# Editing a minibinder against an Armatimonadota DUF503 protein

The target is a DUF503 domain-containing protein from an Armatimonadota bacterium.

Target sequence: MRPLPGRLLSRPVATVGVLELTFRLEGCRSLKAKRQVLRSLIDRLRHRYEVSVAELEHQDAWDLTTIGVAVISANATLVRRMLDDLVDYADGSTDAELIEVHTELFGAGD

Starting binder: MERALEELEEALEFFRAKPSAVTALEIFQSAVGHPEILADPRFERALDAVEARIDELSPVQARIVRRKLEEVRAERRRALAQ

Co-folded model of the target and the binder:
């Protein structure tokens, strides 16, 4: 038997979705060239989505970057859908190939 | 182990409703740190379910999931050989 939905001690339960996106940056031959591609990727994501975005790894490599993305919502289904849409959107650059994705969801455990 | 199996079944339910990279990756994640899940026949059936529908994913999602599925299956084979 399932208990009645309780609003007596109601608190919003947030779901946080995290993606770690690793890109190969074909044709980059300097950190200057990499910074241009990286800025473009980050700006595209921030402009399109309500997310937090940062480079997490490979700051010293010309041809590789790992970008972290976090999104929060009260609706876990929306979190999953946004993250999937983001994966497709992130691969839209001709200068960067998405080669690895890690994901994790935190929250209500539903 | 009980919570981890619940997470596996929950992720599989989401994947079956709408196959995607994120839901497939959540299935794979359920076995991380849980060798008993990695070896469980229910996990194998979940991997089979993902494989059966990989072609429904976008090209980039399919590429990502296919690579990870191969890694997870190899890890499972090693775990079962012990």
């Amino acid at each position: 038997m399932r208990p009645l939905p309780g609003r007596l001690l109601s608190r919003p339960v947030a779901t946080v979705g995290v993606l770690e996106l690793t890109f190969r940056l074909e044709g980059c031959r300097s950190l200057k060239a990499k910074r241009q591609v990286l800025r473009s990727l980050i700006d595209r994501l921030r402009h399109r989505y309500e997310v937090s975005v940062a480079e997490l790894e490979h700051q010293d490599a010309w041809d590789l970057t790992t970008i972290g993305v976090a999104v929060i919502s009260a609706n876990a289904t929306l979190v999953r859908r946004m993250l999937d849409d983001l994966v497709d959107y992130a691969d839209g650059s001709t200068d960067a190939e998405l080669i690895e994705v890690h994901t994790e969801l935190f929250g209500a455990g539903d | 182990m009980e919570r981890a199996l619940e997470e596996l079944e929950e992720a599989l339910e989401f994947f079956r409703a709408k196959p995607s990279a994120v839901t497939a990756l959540e299935i794979f994640q359920s076995a991380v740190g849980h060798p008993e899940i990695l070896a469980d026949p229910r996990f194998e059936r979940a991997l089979d379910a993902v494989e059966a529908r990989i072609d429904e994913l976008s090209p980039v999602q399919a590429r990502i999931v296919r690579r990870k599925l191969e890694e997870v299956r190899a890890e499972r084979r090693r775990a079962l050989a012990q």

All structures and binding outcomes here are computed predictions, not measurements.

## Helices 2 and 5 of the binder

The first candidate is V60H/Q61N, in helix 5. Binder Val60 rests on the target's Asp91 and Leu98, while Gln61 hydrogen bonds to target Asp88 and the Asp84 backbone. Following these edits, predicted binding is sharply reduced. No reliable arrangement of the complex emerges, so neither a bulky ring at 60 nor a shorter amide at 61 can be singled out.

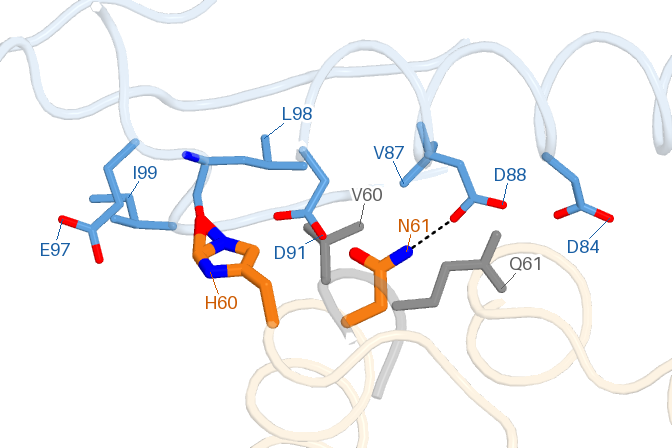
V60H/Q61N near Asp84, Asp88, Asp91 and Leu98, with old side chains gray, new ones orange and target residues blue. Only one of the repeated predictions is pictured each time, with dashes for its possible hydrogen bonds; some don't hold up in repeat predictions, and the text doesn't count them.

Next is L25Y/I64V. Leu25, in helix 2, touches target Val101 and Thr103, and Ile64 lies along the target strand from Leu98 to Val101. The pair is predicted to destabilize the complex. Tyr25 adds a hydrogen bond to target His102, but Val64 keeps only Leu98 and Val101. Either a crowded ring or thinner packing could be responsible.

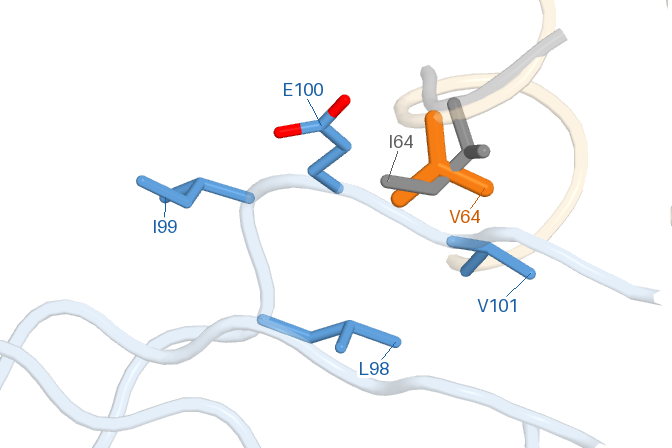
I64V beside target Leu98, Ile99, Glu100 and Val101.

V22S changes a helix 2 valine that sits against target Arg80, Leu83 and Asp84, its backbone bonded to Asp84. Binding is expected to fall far below that of the current lead, still the starting binder. Ser22 hydrogen bonds to Asp84 but gives up the packing, and binder Ala21 loses its own backbone bond there. Polar contacts seem a poor substitute for hydrophobic bulk here.

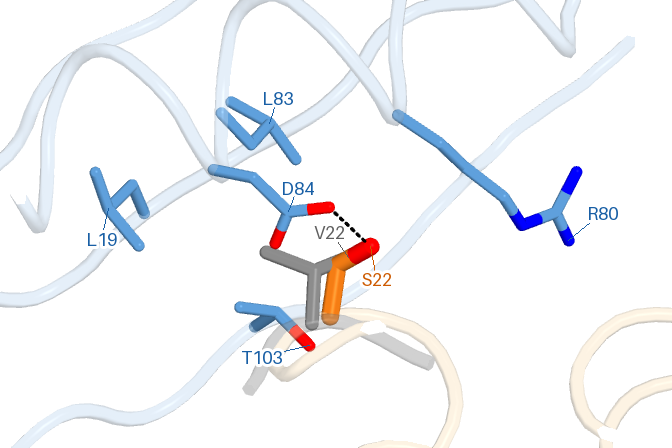
V22S among target Leu19, Arg80, Leu83, Asp84 and Thr103.

V22I/E26S/S58R edits that same valine, along with Glu26, which salt bridges to target Arg80 and touches Leu105, and the loop residue Ser58, which hydrogen bonds to target Asp88. This candidate is predicted to bind about as strongly as the current lead. Ile22 reaches target Val87 and Thr103, and Arg58 bonds to the Asp88 backbone, but Ser26 only grazes the target. Gains and losses may cancel, and none of these edits is kept.

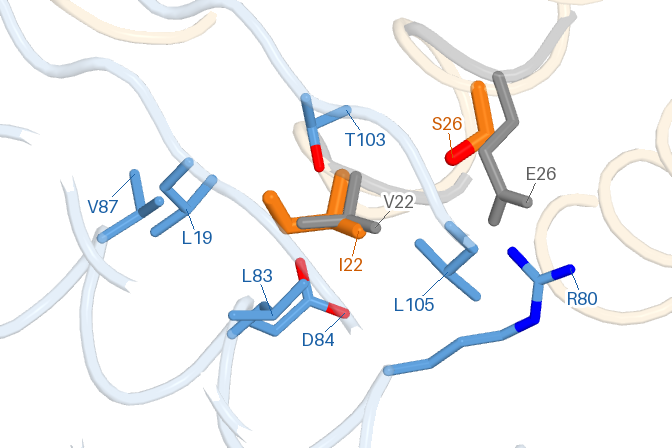
V22I/E26S near target Arg80, Leu83, Asp84, Val87, Thr103 and Leu105.

## Along the target's Leu98 to Val101 strand

I64W puts a large ring in place of the isoleucine covering this stretch. Modelled binding is greatly reduced. Trp64 lands farther along, on target Val101, His102 and Thr103, and the binder shifts, breaking the backbone bonds from Ala21 and Val22 to target Asp84. The ring probably cannot fit in the original orientation.

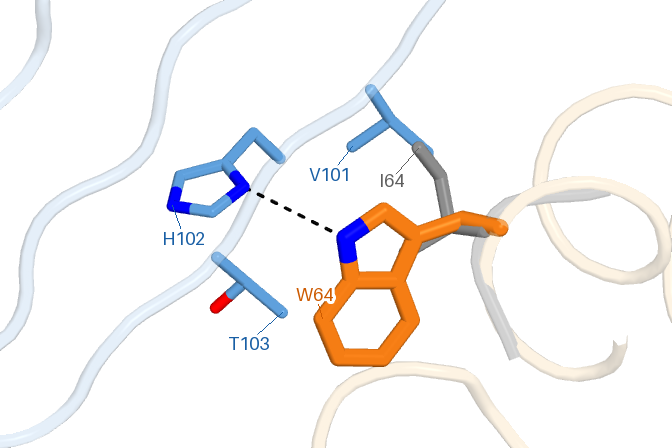
I64W by target Val101, His102 and Thr103, with the old binder laid onto the new pose.

I64V, now alone, trims the same strand-covering isoleucine by one carbon. The edit leaves the predicted stability of the complex essentially unchanged. Val64 touches only target Val101, so the position appears to tolerate shrinking. That makes Tyr25 the likelier culprit in L25Y/I64V.

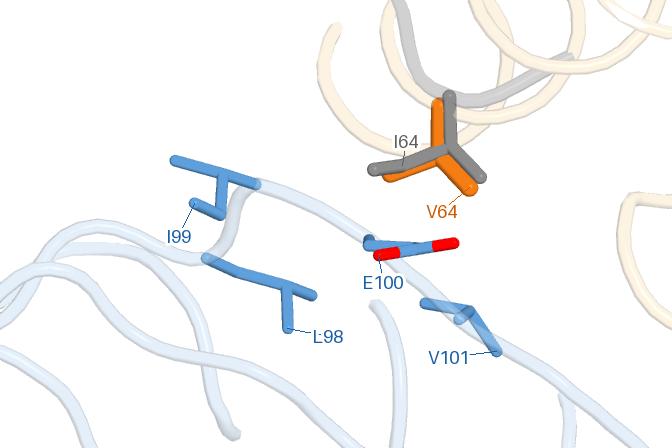
I64V facing target Leu98, Ile99, Glu100 and Val101.

V60L lengthens the valine that lies on target Asp91 and Leu98. Binding is expected to drop steeply relative to the current lead. Leu60 retains only Asp91, while the bonds from binder Ser58 to Asp88 and Ala21 to Asp84 disappear. A larger greasy group probably sits badly against this acidic patch.

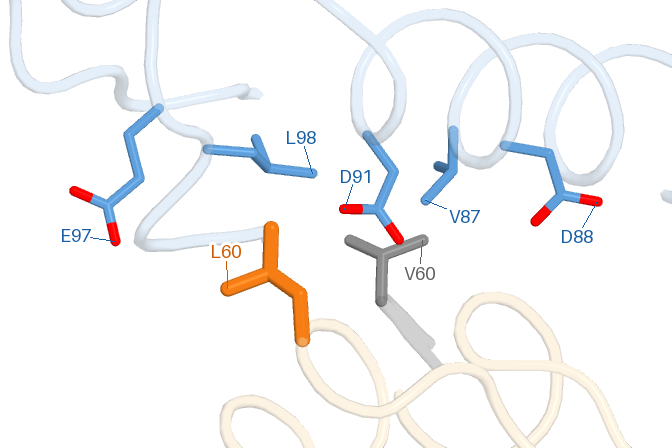
V60L near target Val87, Asp88, Asp91, Glu97 and Leu98.

V22I/Q29K combines an edit at the valine on target Arg80, Leu83 and Asp84 with one at Gln29, which just brushes target Thr103. This candidate is predicted to bind more strongly and becomes the current lead. Ile22 keeps the valine's contacts and adds Thr103, while Lys29 forms a salt bridge with target Glu104. Fuller packing and charge pairing could both contribute.

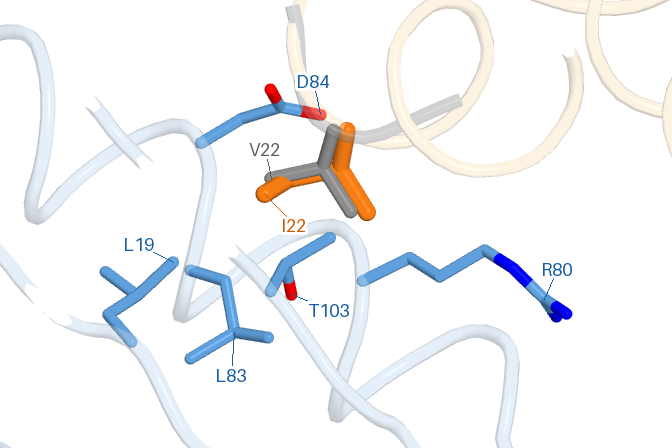
V22I among target Leu19, Arg80, Leu83, Asp84 and Thr103.

R67I replaces a helix 5 arginine that leans on target Ile99 and hydrogen bonds to its backbone. Following this edit, predicted binding is reduced. Ile67 makes no lasting contact, presumably because it lacks both the reach and the hydrogen bond donors to engage the strand.

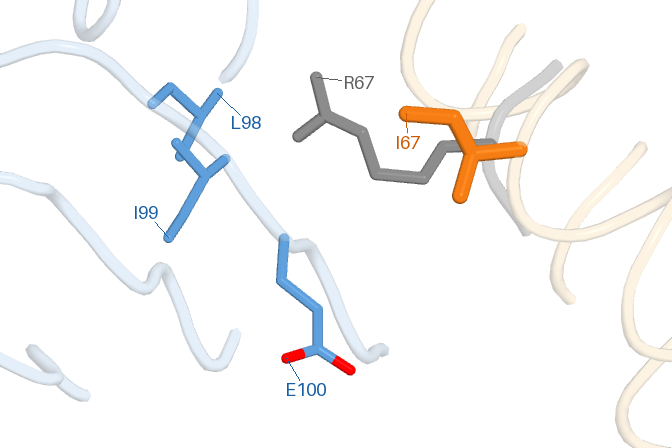
R67I opposite target Leu98, Ile99 and Glu100.

R63F/I64M/R67S changes that arginine, the strand-covering Ile64, and Arg63, which pairs with target Asp91 and Glu97 and bonds to the Leu98 backbone. The combination is predicted to destabilize the complex severely. The model finds no convincing placement for the binder. Removing two positive charges from an acidic surface is a plausible cause, though Met64 may share the blame.

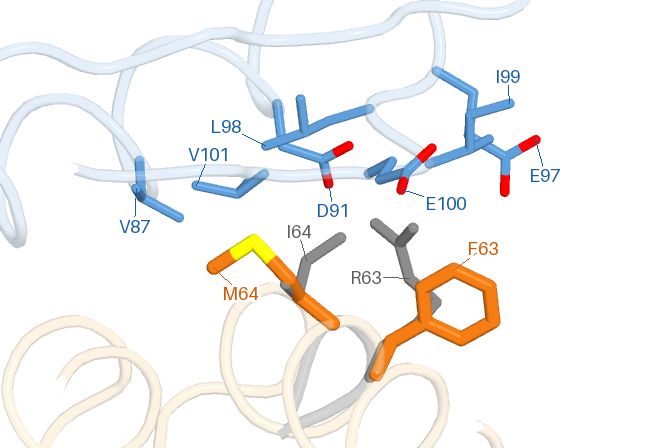
R63F/I64M near target Asp91 and Glu97 through Val101, with the variant laid onto the earlier design's pose.

## Around the target's Arg80 and Asp88

In F14R/Q61A/I64Y, helix 1's Phe14 starts out against target Arg80, Gln61 bonded to Asp88, and Ile64 on the strand. Binding is expected to decrease greatly. Arg14 stays by Arg80, Ala61 loses contact, and Tyr64 moves to target Val101, His102 and Thr103. The binder shifts and loses its backbone bonds to Asp84. The resemblance to I64W suggests trouble with the ring, although the other edits cannot be excluded.

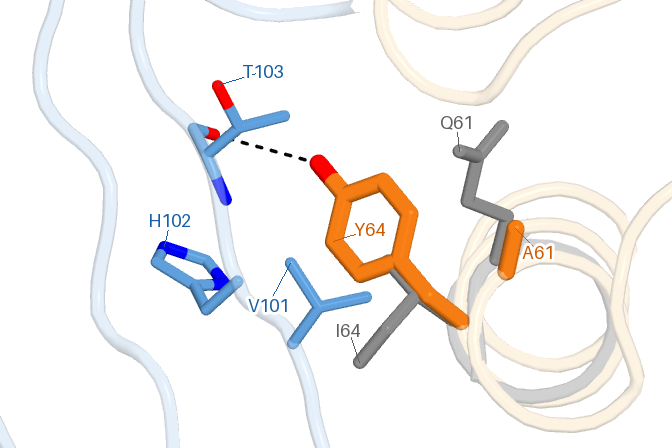
Q61A/I64Y with target Val101, His102 and Thr103, the old binder laid onto the new pose.

E10T/E26W edits Glu10, which has no persistent target contact, and Glu26, the salt bridge partner of target Arg80. This candidate is predicted to bind much less strongly than the current lead. Thr10 stays out of contact, and Trp26 settles on target Glu104 and Leu105. The lost bridge may matter, but Ser26 was tolerated alongside other edits, so bulk or the change at 10 may also count.

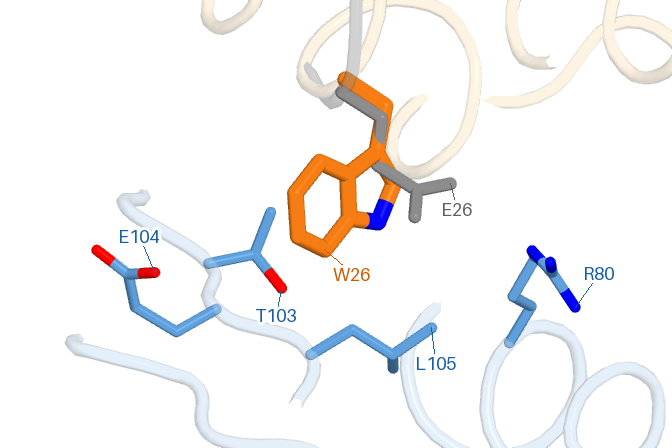
E26W near target Arg80, Thr103, Glu104 and Leu105.

F14R, by itself, replaces the phenylalanine lying against target Arg80. Predicted binding is enhanced, and this candidate becomes the current lead. Arg14 still packs against Arg80, now putting two positive charges close together. Arginines can stack, but the contacts do not really explain the gain. The earlier triple edit probably suffered from Ala61, Tyr64 or both.

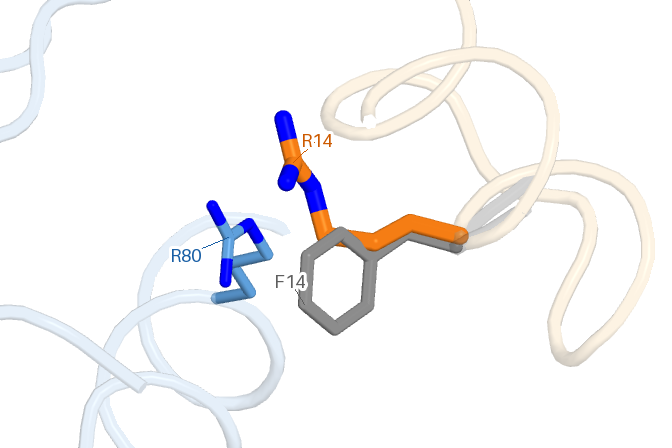
F14R beside target Arg80.

R14E/L25A reverses the charge next to target Arg80 and truncates the leucine on target Val101 and Thr103. The pair is predicted to destabilize the complex greatly. Glu14 does form a salt bridge with Arg80, but Ala25 no longer reaches the target, and binder residues 21 and 22 lose their backbone bonds to Asp84. Missing support under helix 2 is a likely reason, though Glu14 is untested alone.

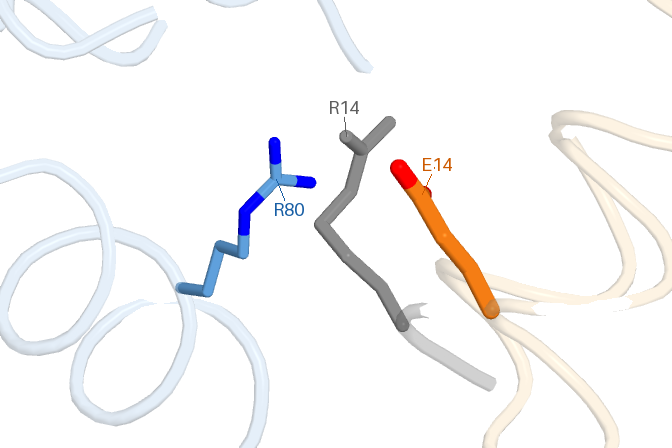
R14E beside target Arg80.

K29L/Q61E replaces the lysine paired with target Glu104 and the glutamine bonded to target Asp88. Binding is expected to fall well below the current lead's. No trustworthy pose is found. On chemical grounds, Leu29 cannot form the salt bridge and Glu61 would bring a negative charge toward the target's aspartates, so both may hurt.

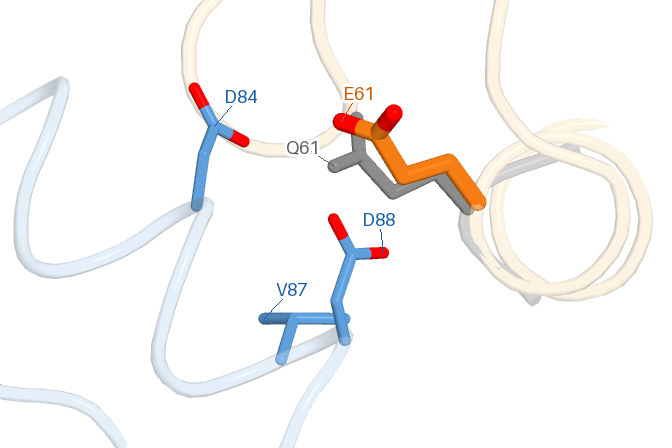
Q61E near target Asp84, Val87 and Asp88, with the variant laid onto the earlier design's pose.

## The target's Val87, Asp91 and neighboring strand

A21M/T23S/V60N edits Ala21, whose backbone bonds to target Asp84, Thr23, which skims target Arg80, and Val60, now resting on target Asp88 and Asp91. This candidate is predicted to bind more strongly and takes over as the current lead. Met21 keeps the backbone bond and packs against target Val87 and Val101, while Ser23 makes no regular contact. Asn60 hydrogen bonds to Asp91, as Ser58 now does too. Added hydrophobic packing and a polar partner for the aspartate are both plausible, but neither is isolated.

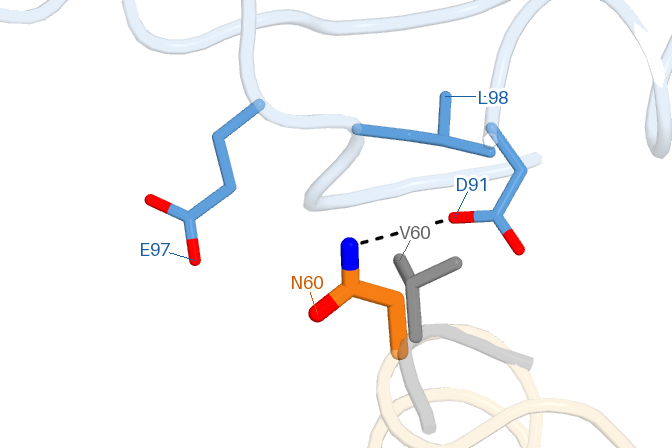
V60N near target Asp91, Glu97 and Leu98, with the old binder laid onto the new pose.

N60G/R63G removes the side chains that bond to target Asp91 and pair with target Glu97. Following these edits, predicted binding is heavily reduced. Neither glycine holds a contact, and binder Gln61 also loses a bond to Asp91. The missing polar network probably matters, and two glycines may loosen helix 5 as well.

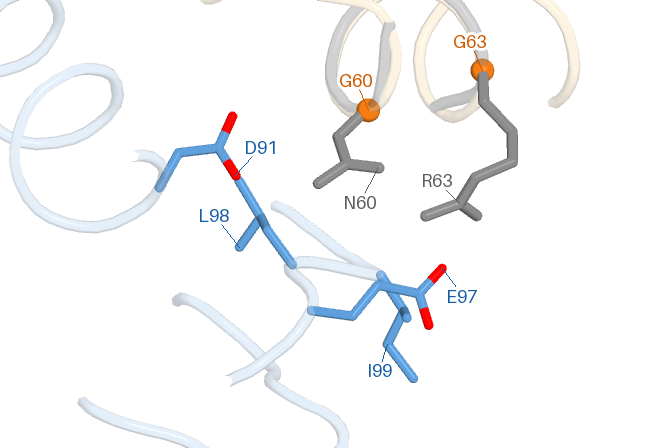
N60G/R63G opposite target Asp91, Glu97, Leu98 and Ile99.

E26D/K29R/I64V makes conservative swaps. Glu26 pairs with target Arg80, Lys29 engages Glu104 and the Thr103 backbone, and Ile64 covers Leu98 through Glu100. The predicted stability of the complex is about unchanged, so the current lead stays. Asp26 keeps its salt bridge, Arg29 keeps only the backbone bond, and Val64 still touches Ile99 and Glu100. Similar chemistry seems to preserve enough of the interface.

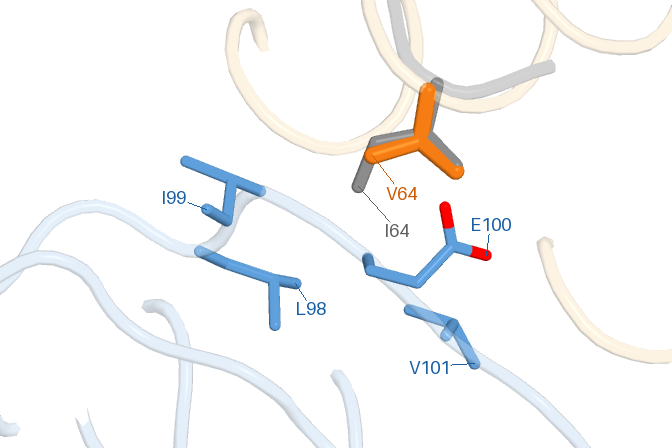
I64V alongside target Leu98, Ile99, Glu100 and Val101.

## What this target wants from a binder

The best design carries F14R/A21M/V22I/T23S/Q29K/V60N. It is predicted to bind far more strongly than the starting binder, through a confidently modelled interface.

Final binder: MERALEELEEALERFRAKPSMISALEIFKSAVGHPEILADPRFERALDAVEARIDELSPNQARIVRRKLEEVRAERRRALAQ

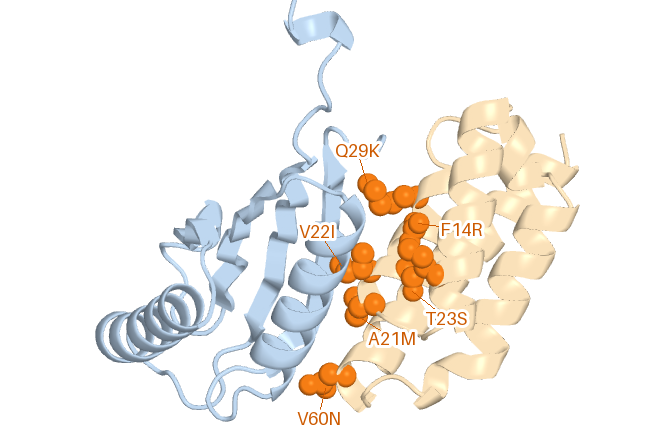
The final complex, with the target pale blue, the binder pale orange and side chains that differ from the start as orange spheres.

The predictions favor an aliphatic center: binder Met21, Ile22 and Leu25 over the target's Leu83, Val87, Val101 and Thr103, plus isoleucine or valine at 64 along the strand. Good candidates keep the backbone of 21 and 22 bonded to target Asp84, and several poor ones lose those bonds.

Around that center, they favor polar partners for the target's acids: binder Ser58, Asn60 and Gln61 at Asp88 and Asp91, Arg63 at Glu97, Arg67 and Lys68 at Glu100, and a basic residue at 29 near Thr103 and Glu104. By target Arg80, an acid at 26 fits, and arginine is preferred to phenylalanine at 14 for unclear reasons.

The predictions argue against serine at 22, leucine at 60, isoleucine at 67 and tryptophan at 64. With less certainty, since these edits came in combinations, they also disfavor rings at 25 and 26, tyrosine at 64, alanine at 25, an acid at 61, and stripping the polar side chains from helix 5.